The starting design is a 112-residue nanobody directed at a DUF6933 domain-containing protein from Actinomycetes. All structures and binding effects described here are computed estimates that only experiments could confirm.

Target sequence: MLILRATKKLRDKVCGVPAGPDDASTTVLGDWYANLLAWRRPHVILVNARTLVPVITPLAPARSLAERLPDVIADALVALGVAQSVVDAEREHPREVRIGPTVDRSVVGSMNDFIFLAGNRRDDAGGLDALDLGELSKRLAHVPCGPLYKSHTFPDAELHAFLASLADGGEAQPET

Starting nanobody: EVQLVESGGGLVQAGGSLRLSCVASGIIPSIFARAWYRQPPGNERDWVATILPYSINYADSVKGRFTVSRDNAKNTLYLQMNSLEPEDTATYYCWDEWKDIWGQGTLVTVSS

Structure prediction before any mutation:
Amino acid sequence: MLILRATKKLRDKVCGVPAGPDDASTTVLGDWYANLLAWRRPHVILVNARTLVPVITPLAPARSLAERLPDVIADALVALGVAQSVVDAEREHPREVRIGPTVDRSVVGSMNDFIFLAGNRRDDAGGLDALDLGELSKRLAHVPCGPLYKSHTFPDAELHAFLASLADGGEAQPET
Amino acid sequence: EVQLVESGGGLVQAGGSLRLSCVASGIIPSIFARAWYRQPPGNERDWVATILPYSINYADSVKGRFTVSRDNAKNTLYLQMNSLEPEDTATYYCWDEWKDIWGQGTLVTVSS
């Protein structure tokens, strides 16, 4: 199971089973936060709650967004150099995506910073048609983030350090 | 094309203060994301502080002693450094996210 913690703006546009209060992600990376990018063609930003890794993808078709998330996330992990076994797990393990509200304000705060920076990159590229979403997502993953200041500072570094810690003999802690 | 220039480094006694500046040349955008890093002699470059559109963040080692601020009219980022310690001795670098560029650095030496 994957819990998508979406803002109200995004929840109003997508289809999915609501998350219950006792629902938890069973994926390696846990919950992803999401918001609408109200661009000329709407997009979605995803931010991993544990690592703050951002991923930007088109919203359309909105009805299939929840169904596409495992593949969208897995492809982003490939681009970040994540081991294939983890990529395969994140693609296949979430048999169901459930949609809940955002909870952690620090994750939402980092997501808002990423949204602003993504808009600047879109404009600097000369508009949405010239924007490379994969490169944009990778660049944002290397922006220093406040919630990570006691650990690895950058979302991509935090991702790799977390995954390395799992390989060294600890099972991932439950998300709570 | 676009360059970052740090200034304000120098020799200071422990307990003293310095203010570093990072000025961007070229076309003037607002400062959206910029950071201070430092490289102590013989060591790797360490993150010090970041200013983002909606947040300002500090490494634990400088929190409460250093303050980042920006003047978008001058396209200048500042680092106010108070209560300086010998461990703060480093070359301080400015980084800009929008252009993914680094300045050449300014040396800060804190003597005991």

Residues are numbered sequentially along each chain, with no antibody numbering scheme. The nanobody lies across a helical surface and a neighboring loop. Its Phe32 and Ala33 in CDR1, and Leu52 through Ser55 in CDR2, cover the target helix running from Asn112 to Asn120. In CDR3, Glu97 and Asp100 form salt bridges with target Arg121 and Arg139. Binder Trp47, Thr50 and Trp95 gather around Pro144 in the target loop.

Each step edits the parent sequence, meaning the leading design at that point, and is compared with it.

## Step 1: Positions 32 and 97

Changing Phe32 to Lys and Glu97 to Trp is predicted to strengthen binding, and both edits carry forward. Glu97 pairs with target Arg121 and touches Val143. Tryptophan gives up the salt bridge but spreads against Leu117, Arg121, Arg139, Leu140 and Val143, and hydrogen bonds with the Arg139 backbone. Lys32 keeps the phenylalanine's contact with target Asn120 but loses Phe116. A large ring among greasy side chains is the likelier source of the gain, although the edits are not separated.

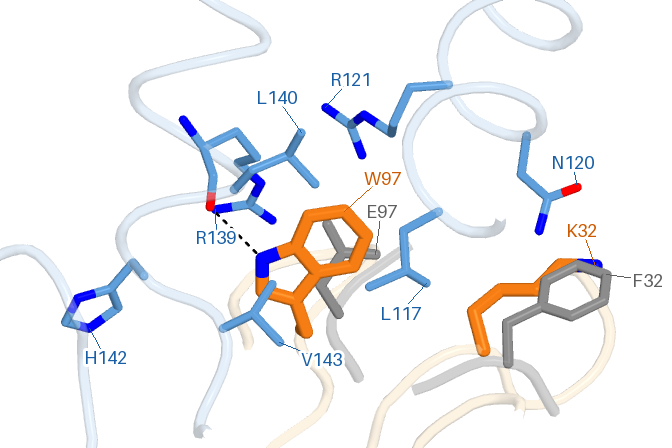
Glu97 to Trp and Phe32 to Lys near target Leu117, Asn120, Arg121 and Arg139, with old side chains gray, new ones orange and target residues blue. Only one of the repeated predictions is pictured each time, with dashes for its possible hydrogen bonds; the text counts only contacts that most of the models share.

## Step 2: Position 52

Leu52 to Val, in CDR2, leaves predicted affinity about the same, so the parent sequence stays. Leucine touches target Asp113 and Val143, while the shorter valine reaches only Asp113. Binder Ser55 also loses its hydrogen bond to Asp113. A smaller branched hydrophobic residue apparently suffices here.

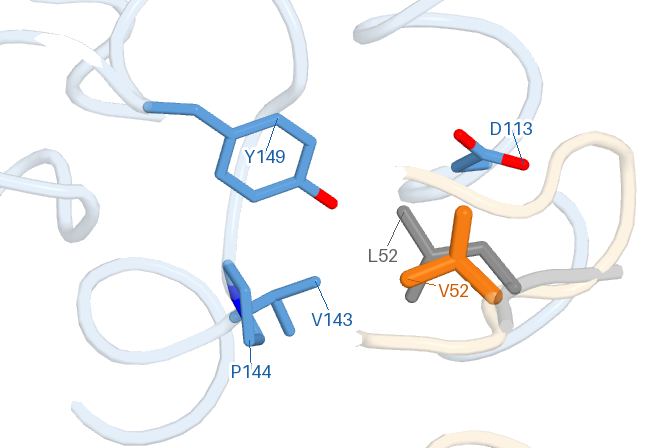
Leu52 to Val, with target Asp113, Val143 and Pro144.

## Step 3: Position 55

Ser55 to Phe makes no appreciable difference to predicted binding and is not kept. Serine hydrogen bonds to target Asp113. Phenylalanine cannot, and rests against Gly109 instead. Accepting so different a side chain suggests that this CDR2 position has room to spare.

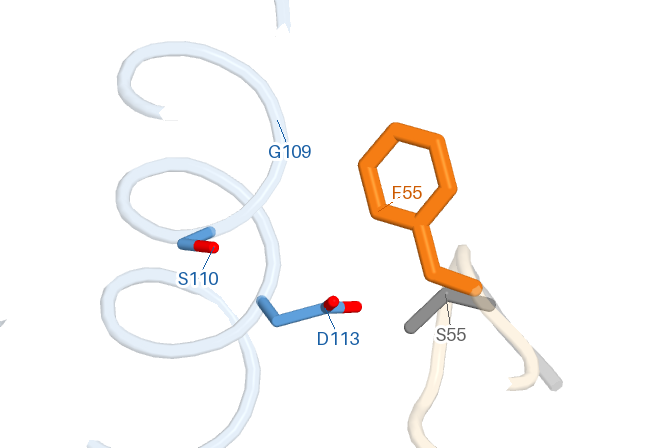
Ser55 to Phe, with target Gly109, Ser110 and Asp113.

## Step 4: Positions 52 and 98

Together, Leu52 to Ala and Trp98 to Met bring a large predicted loss, and both are dropped. Ala52 keeps target Asp113 but loses Val143. In CDR3, Met98 retains the tryptophan's contacts with target Asn120, Arg121 and Asp124, including the backbone hydrogen bond to Arg121. These contacts do not explain the size of the loss. Both side chains shrink and may bury less surface, but neither can be singled out.

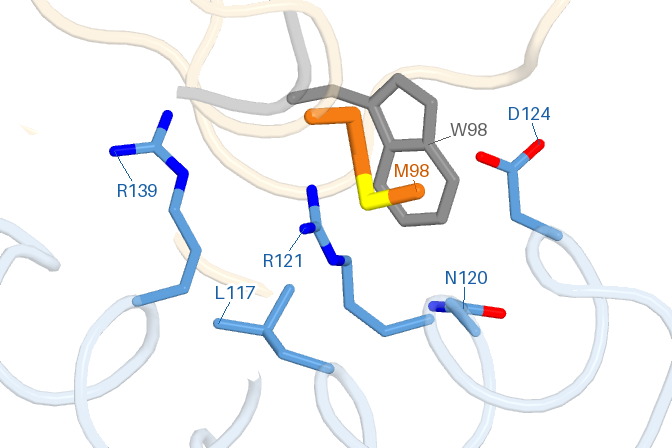
Trp98 to Met, with target Asn120, Arg121 and Asp124.

## Step 5: Position 55

With Ser55 changed to Asn, predicted affinity holds steady, and serine stays. Asparagine preserves the hydrogen bond to target Asp113 and adds another to the Gly109 backbone. Extra hydrogen bonds need not help, since polar groups must give up bonds with water to form them.

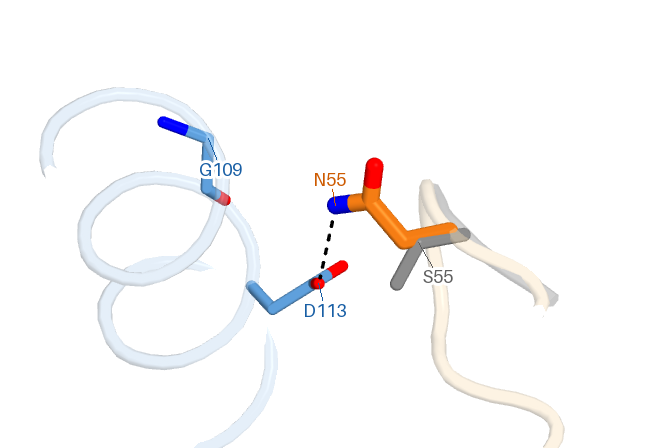
Ser55 to Asn, with target Gly109 and Asp113.

## Step 6: Position 32

Lys32 to Leu is predicted to stabilize the complex and enters the parent sequence. Lysine touches only target Asn120, whereas leucine also reaches Phe116. That hydrophobic contact is chemically reasonable, but the benefit could instead come from removing a long, charged side chain that has no acidic partner.

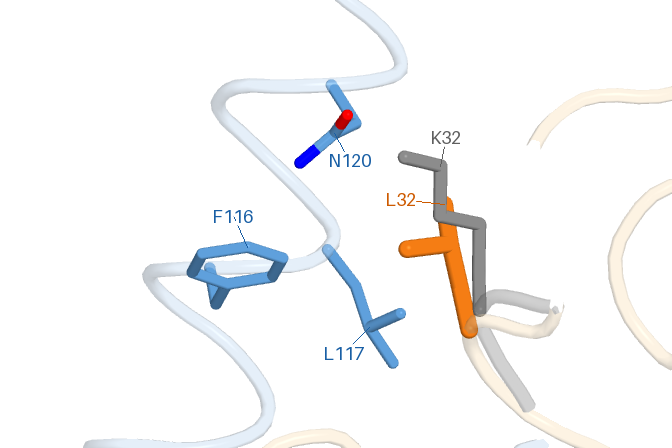
Lys32 to Leu, with target Phe116, Leu117 and Asn120.

## Step 7: Positions 50 and 57

Predicted affinity increases when Thr50 changes to Ser and Asn57 to His, and both CDR2 edits are kept. Threonine simply touches target Pro144, while serine also hydrogen bonds to its backbone. Histidine retains the asparagine's contact with target Gly146 and adds a hydrogen bond to the Cys145 backbone. Binder Ala35 and Leu52 now meet Pro144, and Trp47 meets Gly146. The pair seems to seat the nanobody more closely on the loop, whose backbone offers polar partners.

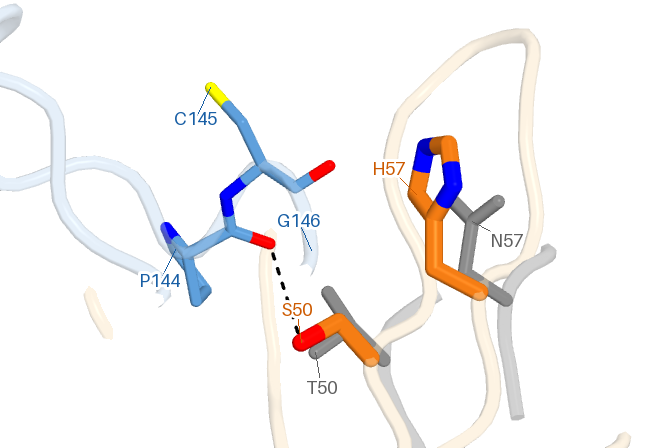
Thr50 to Ser and Asn57 to His, with target Pro144, Cys145 and Gly146.

## Step 8: Position 55

Ser55 to Thr is predicted to bind about as well as the parent sequence, which is retained. Threonine keeps the hydroxyl and the hydrogen bond to target Asp113, and fits more closely against that residue. Its added methyl group appears to be accommodated without benefit.

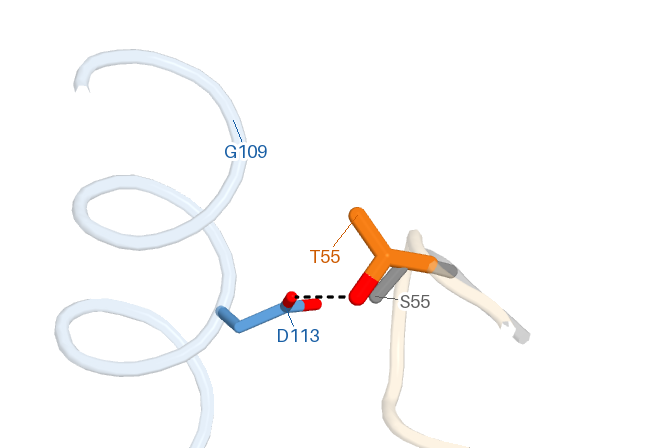
Ser55 to Thr, with target Gly109 and Asp113.

## Step 9: Positions 52 and 100

Combining Leu52 to Phe with Asp100 to Tyr is predicted to weaken binding greatly, so neither survives. Phe52 keeps the leucine's contacts with target Asp113, Val143 and Pro144 and adds Cys145. Meanwhile, binder His57 loses its hydrogen bond to Cys145, and Ser50 loses its close fit against Pro144. In CDR3, Tyr100 trades the aspartate's contact with target Arg139 for a hydrogen bond to His142. The phenyl ring may crowd the loop, though the tyrosine could also be responsible.

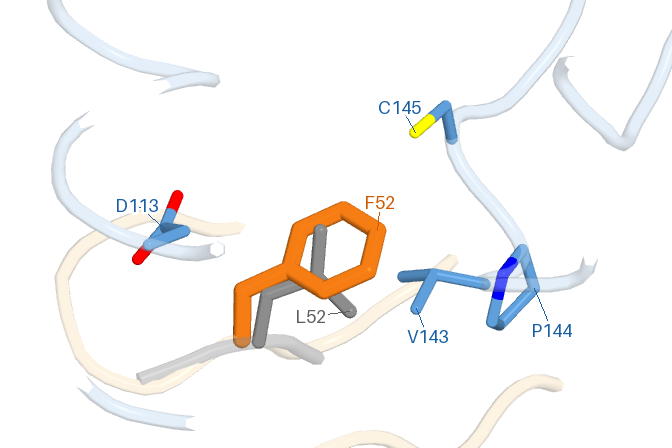
Leu52 to Phe, with target Asp113, Val143, Pro144 and Cys145.

## Step 10: Positions 32 and 98

Leu32 to Pro with Trp98 to Arg gives no clear predicted gain or loss, and the parent sequence stands. Proline keeps target Phe116 and Asn120 and adds Leu117. Arg98 still touches target Asn120 and forms a salt bridge with Asp124, but loses the tryptophan's interactions with Arg121. Both edits may be tolerated, or their effects may cancel.

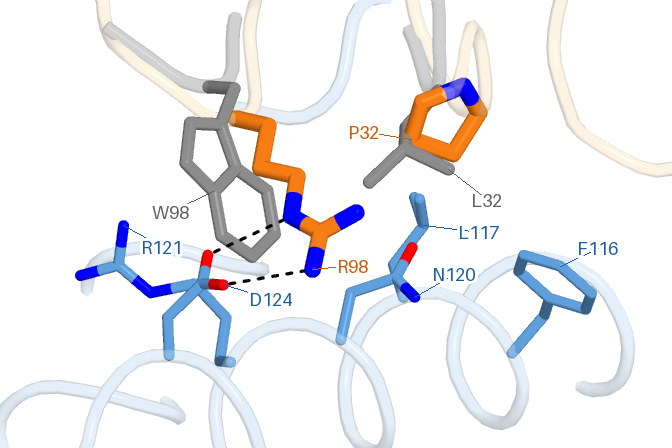
Leu32 to Pro and Trp98 to Arg, with target Phe116, Asn120, Arg121 and Asp124.

## Step 11: Position 32

Changing Leu32 to Ser leaves predicted binding essentially level, and leucine remains. Serine loses target Phe116 and Asn120 and only grazes Leu117, while neighboring binder Ile31 takes up contact with Phe116. A hydrophobic residue at 32 therefore looks dispensable. The gain in step 6 may owe more to removing lysine than to adding leucine.

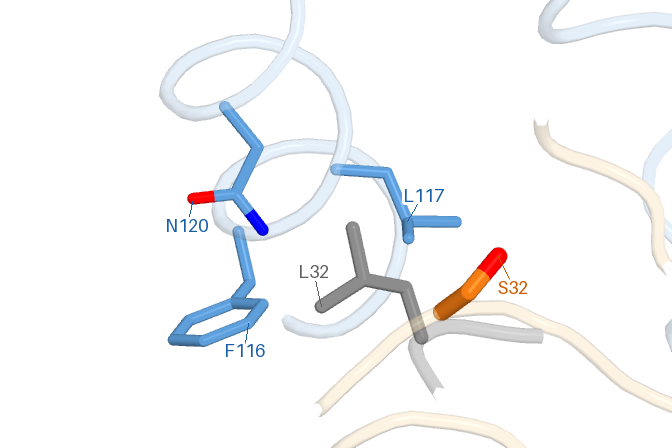
Leu32 to Ser, with target Phe116, Leu117 and Asn120.

## Step 12: Position 97

Trp97 to Tyr is predicted to bind worse and is discarded. Tyrosine still lies against target Leu117, Arg121 and Val143, and its side chain hydrogen bonds to Arg121. However, it loses the tryptophan's close fit against Arg139 and Leu140, along with the side-chain hydrogen bond to the Arg139 backbone. Binder Ala35 and Leu52 also lose touch with Pro144. The site seems to favor the indole's larger surface and the placement of its NH group.

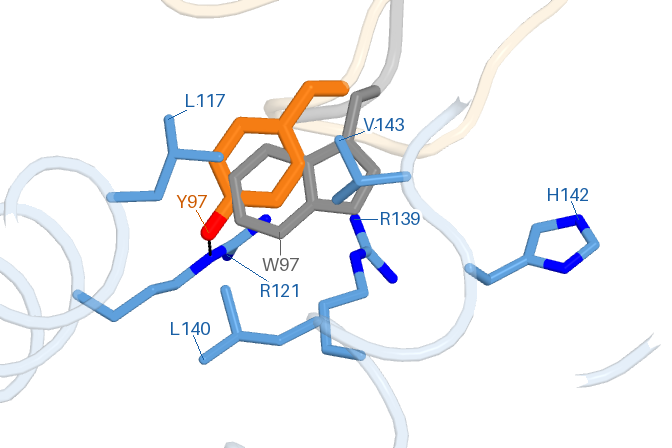
Trp97 to Tyr, with target Leu117, Arg121, Arg139, Leu140 and Val143.

## Step 13: Positions 55 and 100

Ser55 to Arg and Asp100 to Arg together leave predicted affinity roughly unchanged, and neither is adopted. Arg55 replaces the serine's hydrogen bond to target Asp113 with a salt bridge, and hydrogen bonds to Ser110 and the Ser106 backbone. Arg100 stays against target Arg139, now placing like charges close together. A favorable charge pair could be offsetting an unfavorable one, or both could matter little.

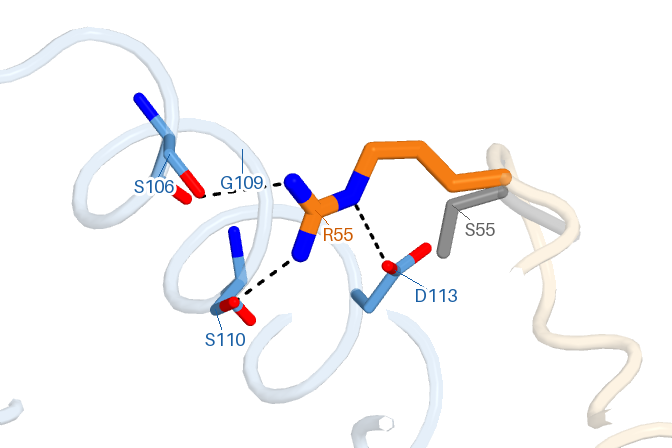
Ser55 to Arg, with target Ser106, Gly109, Ser110 and Asp113.

## Step 14: Position 55

On its own, Ser55 to Arg is also neutral for predicted binding, so serine stays. This time arginine only touches target Gly109, with neither the serine's hydrogen bond nor a salt bridge to Asp113. Its polar contacts in step 13 therefore look unreliable. The comparison also suggests that reversing the charge at binder position 100 costs little.

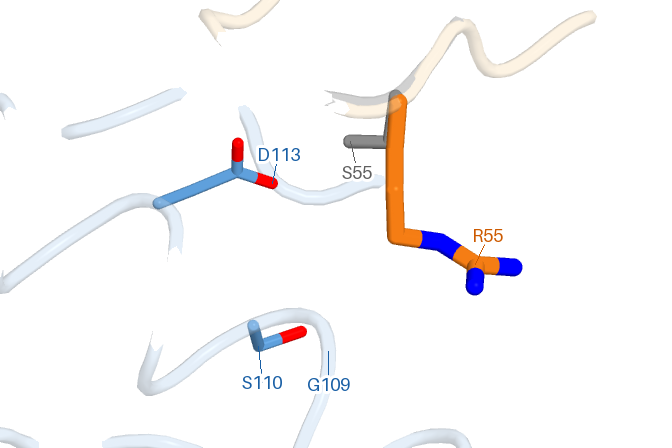
Ser55 to Arg, with target Gly109, Ser110 and Asp113.

## Step 15: Position 52

Predicted affinity decreases with Leu52 to Ala alone, and leucine is retained. Alanine touches target Asp113 but cannot reach Val143 or Pro144. Binder Ser50 also loses its hydrogen bond to the Pro144 backbone. Since valine was tolerated on an earlier parent sequence, this position probably needs moderate bulk between the target's helix and loop. Alanine may thus account for part of the loss in step 4.

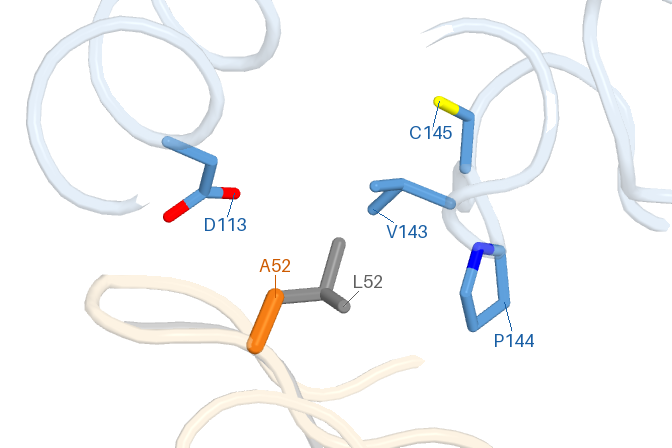
Leu52 to Ala, with target Asp113, Val143 and Pro144.

## Step 16: Positions 54 and 55

The pair Tyr54 to Asp and Ser55 to Ile is predicted to destabilize the complex severely and is rejected. Tyr54 lies against target Asn112, Asp113 and Phe116, and its backbone hydrogen bonds to Asp113. Aspartate loses these interactions and puts a negative charge beside Asp113. Ile55 gives up the serine's hydrogen bond and finds no lasting partner. Given the tolerance seen at 55, position 54 is the likelier cause, although neither edit is tested alone.

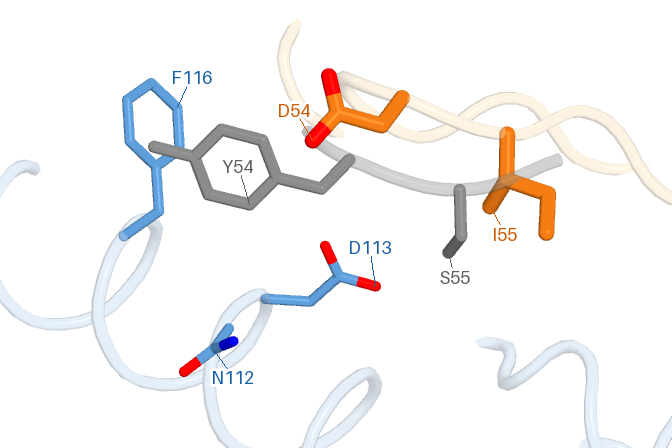
Tyr54 to Asp and Ser55 to Ile, with target Asn112, Asp113 and Phe116.

## Step 17: Position 50

Ser50 to Ala gives a predicted loss, so serine is kept. Alanine still touches target Pro144 but lacks the hydroxyl that bonds to its backbone. Binder Ala35 loses Pro144, and Trp47 shifts from Gly146 and Pro147 toward Tyr149. The hydrogen bond plausibly helps position the nanobody on the loop. Threonine did not form it in the starting design, so placement of the hydroxyl seems to matter too.

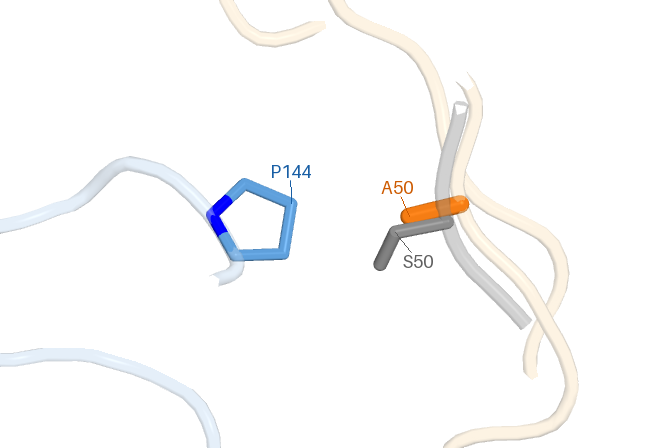
Ser50 to Ala, with target Pro144.

## What this target wants

The best design overall comes from step 7. Relative to the start it carries Phe32 to Leu, Thr50 to Ser, Asn57 to His and Glu97 to Trp. It is predicted to bind far better, with a confidently modelled interface.

Final nanobody: EVQLVESGGGLVQAGGSLRLSCVASGIIPSILARAWYRQPPGNERDWVASILPYSIHYADSVKGRFTVSRDNAKNTLYLQMNSLEPEDTATYYCWDWWKDIWGQGTLVTVSS

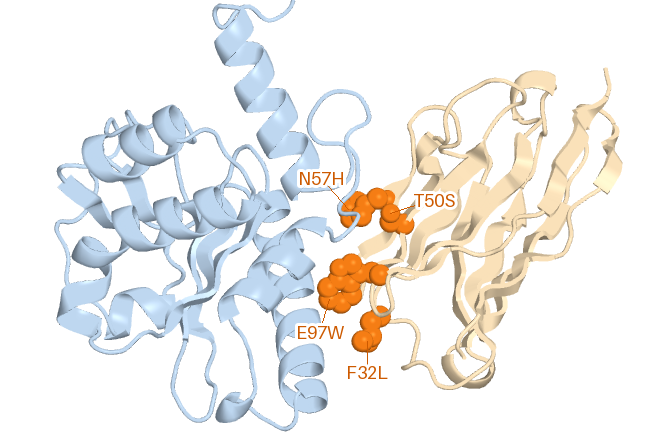
The final complex, with the target pale blue, the nanobody pale orange and the side chains that differ from the start as orange spheres.

The predictions favor a binder that spans the target's helices and grips the loop around Pro144. They favor tryptophan at binder position 97, against target Leu117, Arg139, Leu140 and Val143, and a medium-sized aliphatic residue such as leucine at 52. Serine at 50 and histidine at 57 supply hydrogen bonds to the loop backbone, though only the serine is tested individually. Tyr54, against target Asn112, Asp113 and Phe116, looks worth preserving, on evidence from a paired edit.

Binder position 55 accepts varied side chains without predicted gain, and 32 accepts leucine or serine. The predictions disfavor lysine at 32, alanine at 50 or 52, and tyrosine at 97. More tentatively, because these edits came in pairs, they warn against phenylalanine at 52, methionine at 98, tyrosine at 100, and an acidic residue at 54 beside the target's Asp113.